A lysine on a helix of ribulose-phosphate 3-epimerase from Erysipelotrichaceae sits in the middle of this site, reached by both chains of an antibody Fv. All structures and binding outcomes here are predictions, with no measured affinities behind them.

Target sequence: MKISPSIASSNLLKIGEEIERIGNSYDTLHVDIEDGNFVPNITFGFDMLDHLNEYSPKPFSIHLMVCRPEDYILKLSQYNCEYIFIHTGSTKYIRKVLQMIKKNGIKAGIALNPADTIDHLLYLVEDVDAILVMTSEPDMRNNAFEMKLLSKIESIVKKTNVEVWCDGGIGQQEMIKLEKLGVYCCVVGRSLFKQEDPTIFIEKMNIL

Starting design: VH: EVQLQQSGAELVKPGASVKLSCTASGFTSTGSEMHWVKQRPEQGLEWIGRIYPYDGKTKYDPKFQGKATITADTSSNSAYLQLSSLTSEDTAVYYCSRYDLLDDTYYWGQGTLVTVSA VL: DIQMTQSPSSLSASLGGKVTITCKASQDIHDLLAWYQHKPGKGPRLLIHYASKLAPGIPSRFSGSGSGRDYSFSISNLEPEDIATYYCLQEGAYRTFGGGTKLEIK

Modelled complex:
Amino acid sequence: MKISPSIASSNLLKIGEEIERIGNSYDTLHVDIEDGNFVPNITFGFDMLDHLNEYSPKPFSIHLMVCRPEDYILKLSQYNCEYIFIHTGSTKYIRKVLQMIKKNGIKAGIALNPADTIDHLLYLVEDVDAILVMTSEPDMRNNAFEMKLLSKIESIVKKTNVEVWCDGGIGQQEMIKLEKLGVYCCVVGRSLFKQEDPTIFIEKMNIL
Amino acid sequence: EVQLQQSGAELVKPGASVKLSCTASGFTSTGSEMHWVKQRPEQGLEWIGRIYPYDGKTKYDPKFQGKATITADTSSNSAYLQLSSLTSEDTAVYYCSRYDLLDDTYYWGQGTLVTVSA
Amino acid sequence: DIQMTQSPSSLSASLGGKVTITCKASQDIHDLLAWYQHKPGKGPRLLIHYASKLAPGIPSRFSGSGSGRDYSFSISNLEPEDIATYYCLQEGAYRTFGGGTKLEIK
């Protein structure tokens, strides 16, 4: 199972120490970029990204949650980015932005909100290298929720031939089941960074 | 209700190839991984490999690289094991298994006997 | 690459008794271990997965424990239907069975 630690879930006062603490046996460092307009939160400015780019042992997977994502692609292409994921609702020119990403040698992806289905976006599947399925945390304490989540993800894997990534509230037990369905990569946040030794978490997932 | 039905016994000559089938029914999930396992007479179980039916990606135990080929057909809910360049060491019972998402368990087929004889 | 050493290779025990079988992995497998029952003429049956979790419909007289490289499986209150061969299986990307333990009830 490929794994992408979400640095926004780390101790942001000690990001350098957090990056060292997780080692280098994961696949990409996941960076959420939130502008306070497309989503109500603000995460990282470009000065922080400059430092992360020099310090990170791994390439970035970018989750770009901004209005007008087209304004960001050229700047982001200057970093060691392997993936950029955008939301279709963030731009009227989704195919153009996807092409801009790919033209810069970066794998292009689309992100699906928890309520989204792939059916509205099937015409884009040939334009993307990956799909990021957002899994929310509204109620992860019952089997009915777990089954709905896994059934939705299986349906997406069935309907596409591209990499399927999952992000949101994913722990070790969820990753084991997602691996059995052929999910390519999981974005992990708090479940990883709360570990006393996160390298053990990563080692378990690498055996999968 | 949940079943894996394997194809019937095979009697084949050395040097030939054989293709075994495993058809799933009653599974909640049709995209979950499928496995093949070998058991020689009076021997233990050996894992051959697995397949993810929707993207066709496989993994094999190194002992079976070049010997075994696993494929799947999602329209028939079936997986297949092809064995090439058969020898007497390929005489065994072959089992398939599949993960079921709802039950969070693996179901197994009844086994298919392959006998390699001149 | 991960090797599983299962002990003993055979056991004999009395009805109502208890038996314990062990598996040792060549490296840490992080509880990614299953225990299977196999009877002649039938497919294997999953008893325990994730080292200690009972599969659906499996009686609680079956149990598993262990961590890291060292894992144990026990059957208490032995019944005649428990006559079988038992296998551990490490459940990583490249799966490996233990050598098996043949259980007889005298």

That lysine is target K180. Numbering is sequential along each chain, not by an antibody scheme. Antibody residues are marked heavy or light, and the rest are the target's. Each candidate is compared with the working design, the best so far.

Q: How does predicted affinity change with heavy S29D/Y106H?

A: It falls sharply, and no reliable pose emerges. Heavy S29 in CDR-H1 hydrogen-bonds to E154, and heavy Y106 in CDR-H3 rests against K180. Aspartate may repel E154, and histidine offers K180 a smaller ring, but their effects cannot be separated.

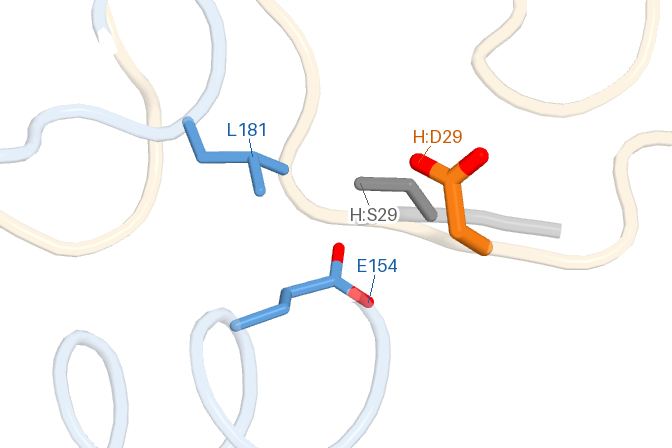
Heavy S29D near target E154 and L181, with the old side chain gray, the new one orange and target residues blue. Dashes in these pictures mark polar contacts in a single prediction; the text goes by what most predictions agree on, which may be fewer bonds.

Q: Would modelled binding suffer with heavy E33Y and light H30F?

A: Yes, badly, leaving the pose uncertain. Heavy E33 in CDR-H1 lies against K180 and shares a backbone hydrogen bond with it. Light H30 in CDR-L1 contacts E203, K204 and I207. Tyrosine adds bulk and phenylalanine removes polarity, and either could be responsible.

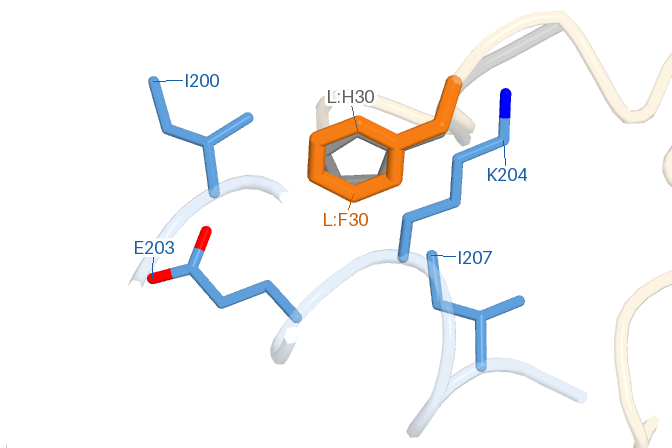
Light H30F beside target I200, E203, K204 and I207.

Q: I need a binder at least as good as the working design. Does heavy Y52I clear that bar?

A: No, it is predicted to fall far short, with no dependable pose. This CDR-H2 tyrosine hydrogen-bonds to the side chain and backbone of E179 and covers the stretch through G182. Isoleucine cannot make those bonds, which may matter in this setting.

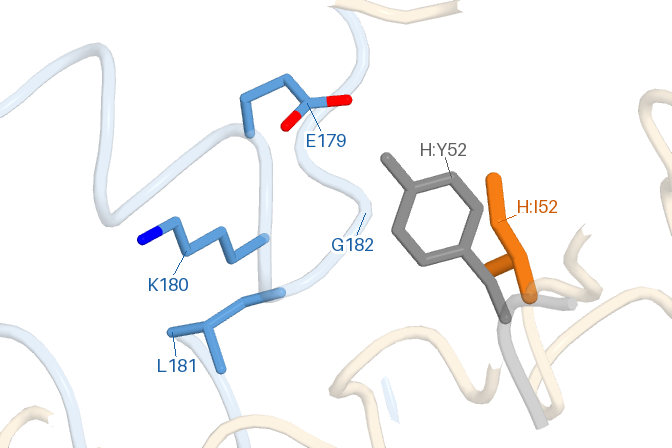
Heavy Y52I laid onto the earlier design's pose, with target E179, K180, L181 and G182.

Q: Is heavy D55T a stronger binder?

A: Yes, it is predicted to be stronger and becomes the working design. The CDR-H2 aspartate has no consistent target contact, while threonine grazes V157. Shedding a charge beside a hydrophobic residue may help, though so faint a contact explains little.

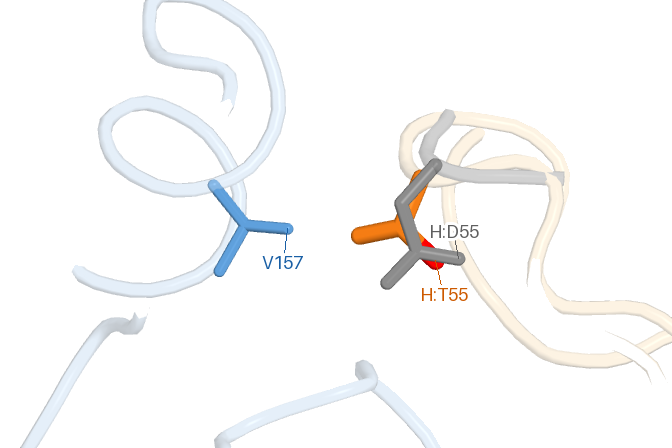
Heavy D55T near target V157.

Q: Is predicted binding worse or better with heavy L102Q?

A: Worse. Leucine in CDR-H3 nestles against M147, which glutamine only brushes. A polar amide is probably a poorer partner for methionine's greasy side chain.

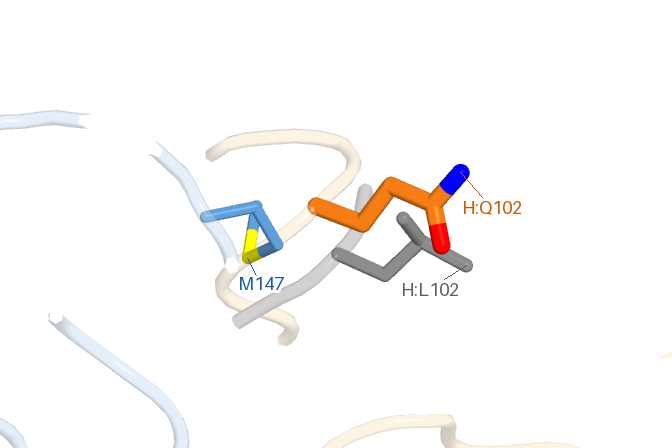
Heavy L102Q beside target M147.

Q: What happens to predicted affinity with heavy K57I and light L32M?

A: It falls. Heavy position 57 in CDR-H2 loses its faint touch on Y184. In CDR-L1, light M32 keeps K204 and L208 but trades leucine's contact with I207 for I176. Branched leucine may fit this patch better, but the heavy mutation could equally be the cause.

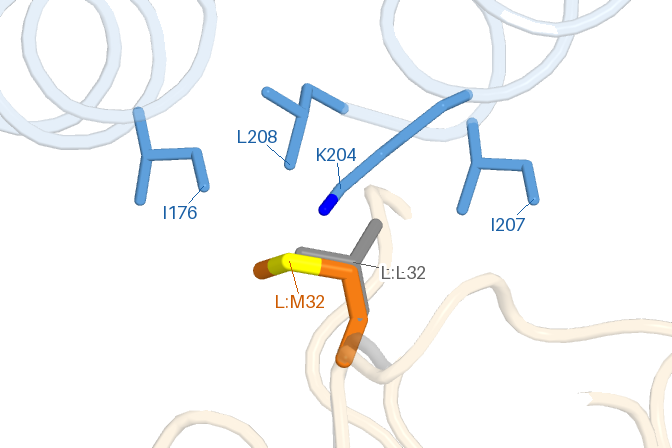
Light L32M among target I176, K204, I207 and L208.

Q: If heavy R50L were made, would binding suffer?

A: No, it is expected to hold about steady, and the working design stays. This CDR-H2 position loses its salt bridge to E179, and heavy Y52 loses contact with L181 and its bond to the E179 backbone. The contacts do not explain why this costs so little.

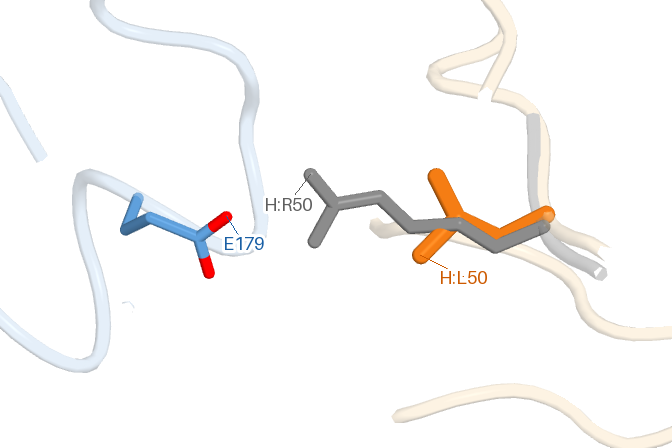
Heavy R50L near target E179.

Q: Does heavy L102F at least equal the working design?

A: Yes, it roughly matches it in the prediction, but is not adopted. Phenylalanine lies against M147 as leucine does, while neighbouring heavy L101 loses that contact. Either hydrophobic side chain seems to suit the methionine.

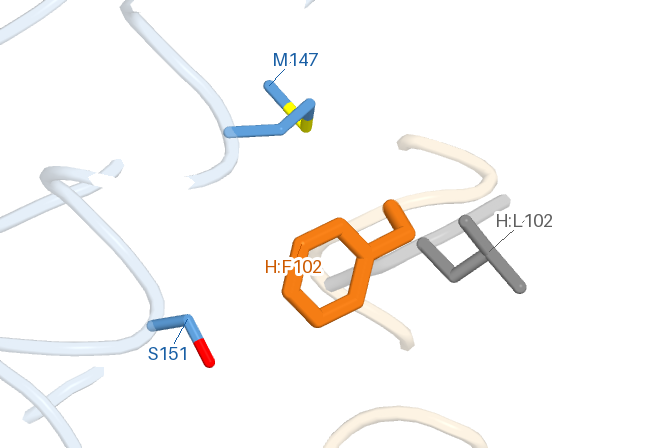
Heavy L102F with target M147 and S151.

Q: With heavy T55 in place, does heavy Y52I make a stronger binder?

A: Yes, predicted binding is stronger, and the mutation is carried forward. Isoleucine keeps K180 and G182, giving up L181 and the hydrogen bonds to E179. Light A93 gains contact with L208, while light Y50 loses its bond to K180. Only heavy D55T separates this candidate from the earlier Y52I, so the loop context may matter, though the contacts do not show how.

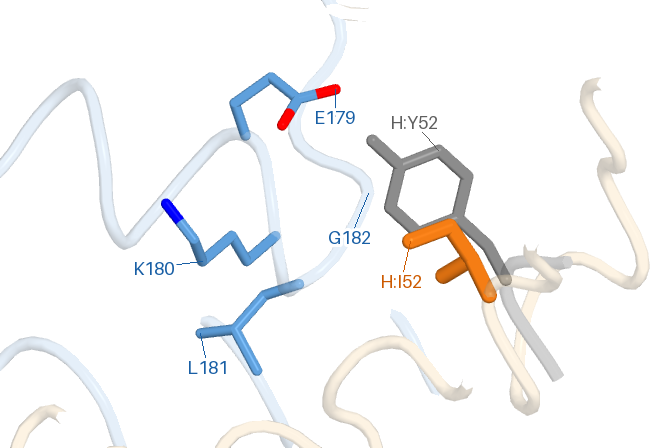
Heavy Y52I against target E179, K180, L181 and G182.

Q: Is modelled binding better or worse with light I29P/G92A?

A: Much worse. Both original residues, in CDR-L1 and CDR-L3 respectively, skim I207. Proline loses that touch, while alanine grazes I207 and L208. Heavy K59 gains a bond to the L208 backbone, but contacts drop away between heavy L102 and M147, heavy D104 and K177, and light H30 and E203. Either mutation might reshape a loop and shift the antibody.

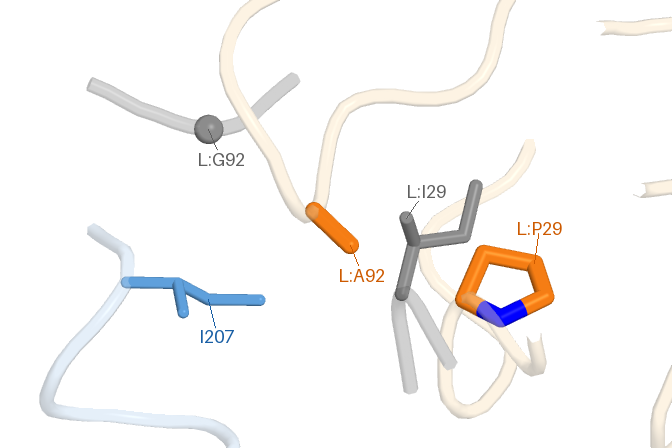
Light G92A and I29P near target I207.

Q: How does predicted affinity respond to heavy S29K/I52W?

A: It drops steeply, and no trustworthy pose is found. Lysine could in principle pair with E154, but is much longer than the serine bonded there. Tryptophan may crowd K180 and G182, where isoleucine fits. Neither can be singled out.

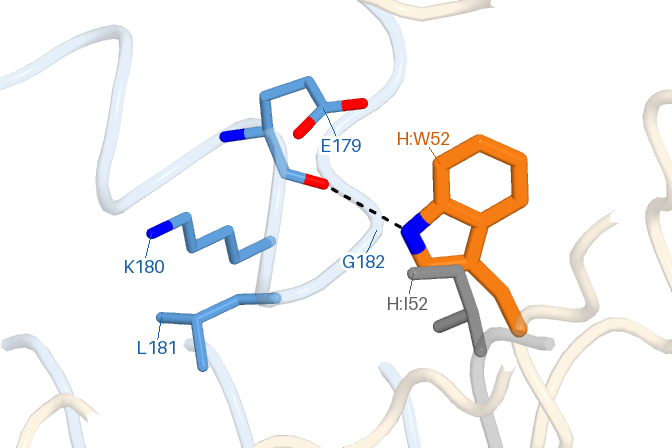
Heavy I52W beside target E179, K180, L181 and G182.

Q: Would heavy R50G hurt binding?

A: Yes, binding is predicted to suffer. The E179 salt bridge goes, as does the backbone hydrogen bond between light H30 and K204. Since leucine was tolerated here, glycine's lack of bulk may be the problem. Alternatively, the bridge may matter more now that heavy position 52 no longer bonds to E179.

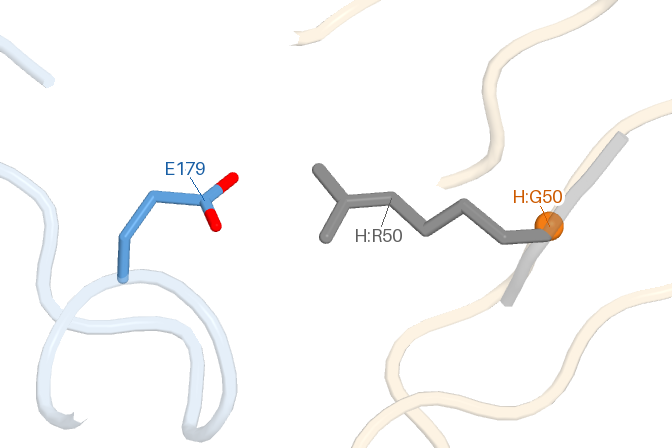
Heavy R50G near target E179.

Q: Does heavy E33D/L102F measure up to the working design?

A: Yes, it is predicted to surpass it, and both mutations are kept. Heavy D33 retains the backbone bond and packing with K180 and still sits near the like-charged E179. Heavy F102 keeps M147. L102F alone was neutral earlier, which hints at the shorter acid or the combination, but the unchanged contacts cannot settle it.

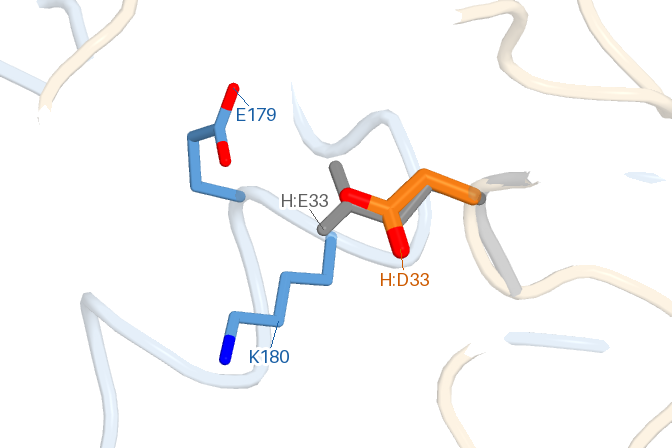
Heavy E33D beside target E179 and K180.

Q: Is the candidate with heavy D33Y and light I29W a stronger binder?

A: No, it is predicted to be far weaker, with no settled pose. Large rings replace the small acid against K180 and the isoleucine skimming I207. Both candidates with heavy Y33 lose their pose, suggesting limited room, though each carries a second mutation.

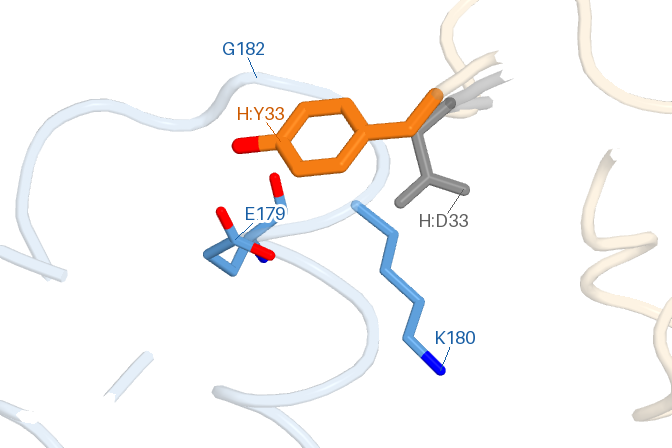
Heavy D33Y laid onto the earlier design's pose, with target E179, K180 and G182.

Q: Is binding expected to be worse or better with light G92L?

A: Worse. Leucine presses on I207 more fully than glycine, and heavy K59 gains a bond to the L208 backbone. However, heavy I52 loses K180, heavy F102 loses M147 and light H30 loses E203. As with the alanine candidate, added bulk here may nudge the antibody off other contacts.

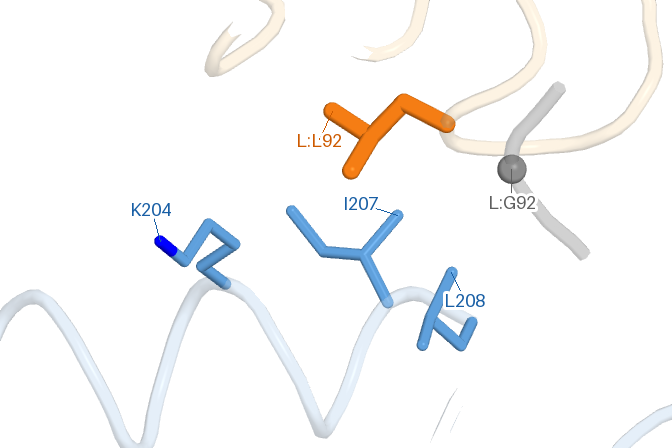
Light G92L near target K204, I207 and L208.

Q: What does heavy D104I do to predicted affinity?

A: It lowers it greatly. The CDR-H3 aspartate lies against K177, whereas isoleucine finds no lasting contact. A new hydrogen bond from heavy Y106 to K180 does not compensate. An acid probably suits the lysine's positive surroundings.

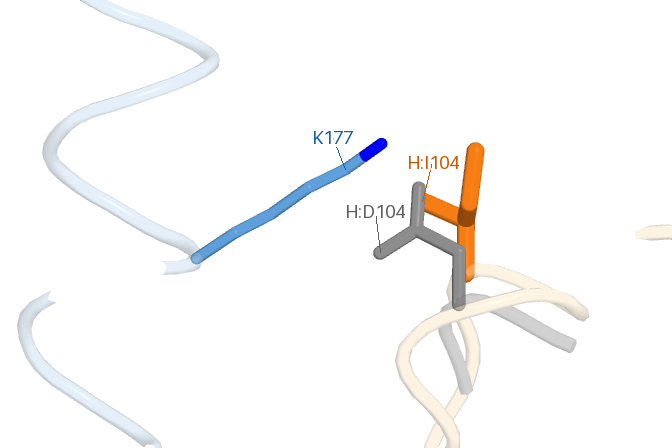
Heavy D104I near target K177.

The best design overall carries heavy E33D/Y52I/D55T/L102F and the original light chain. It is predicted to bind far better than the start, with a confidently modelled interface.

Final design: VH: EVQLQQSGAELVKPGASVKLSCTASGFTSTGSDMHWVKQRPEQGLEWIGRIIPYTGKTKYDPKFQGKATITADTSSNSAYLQLSSLTSEDTAVYYCSRYDLFDDTYYWGQGTLVTVSA VL: DIQMTQSPSSLSASLGGKVTITCKASQDIHDLLAWYQHKPGKGPRLLIHYASKLAPGIPSRFSGSGSGRDYSFSISNLEPEDIATYYCLQEGAYRTFGGGTKLEIK

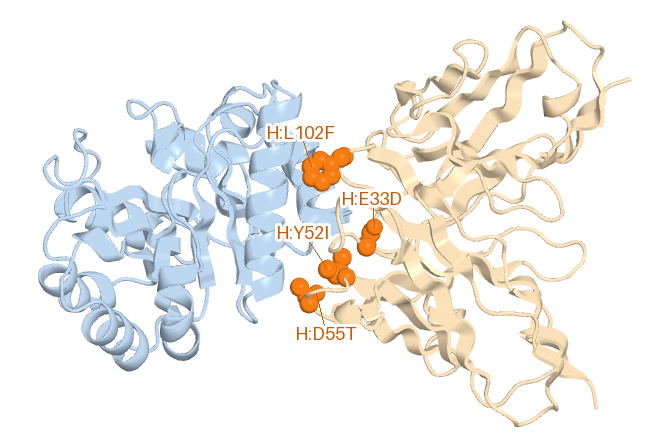
The whole final complex, with the target pale blue, the binder pale orange and side chains that differ from the start as orange spheres.

For this target, the predictions favor surrounding K180 with a short acid at heavy 33, tyrosine at heavy 99 and isoleucine at heavy 52, the last only alongside heavy T55. They favor an acid at heavy 104 beside K177, leucine or phenylalanine at heavy 102 against M147, and a substantial side chain at heavy 50, where arginine pairs with E179. The best design also keeps heavy S29, T30 and G31 hydrogen-bonded to E154, with light H30, L32 and A93 holding the stretch from E203 to L208.

They disfavor glutamine at heavy 102, glycine at heavy 50, isoleucine at heavy 104 and added bulk at light 92. Charges at heavy 29, large rings at heavy 33 and replacements for light I29 also look risky, though these appear only in paired mutations.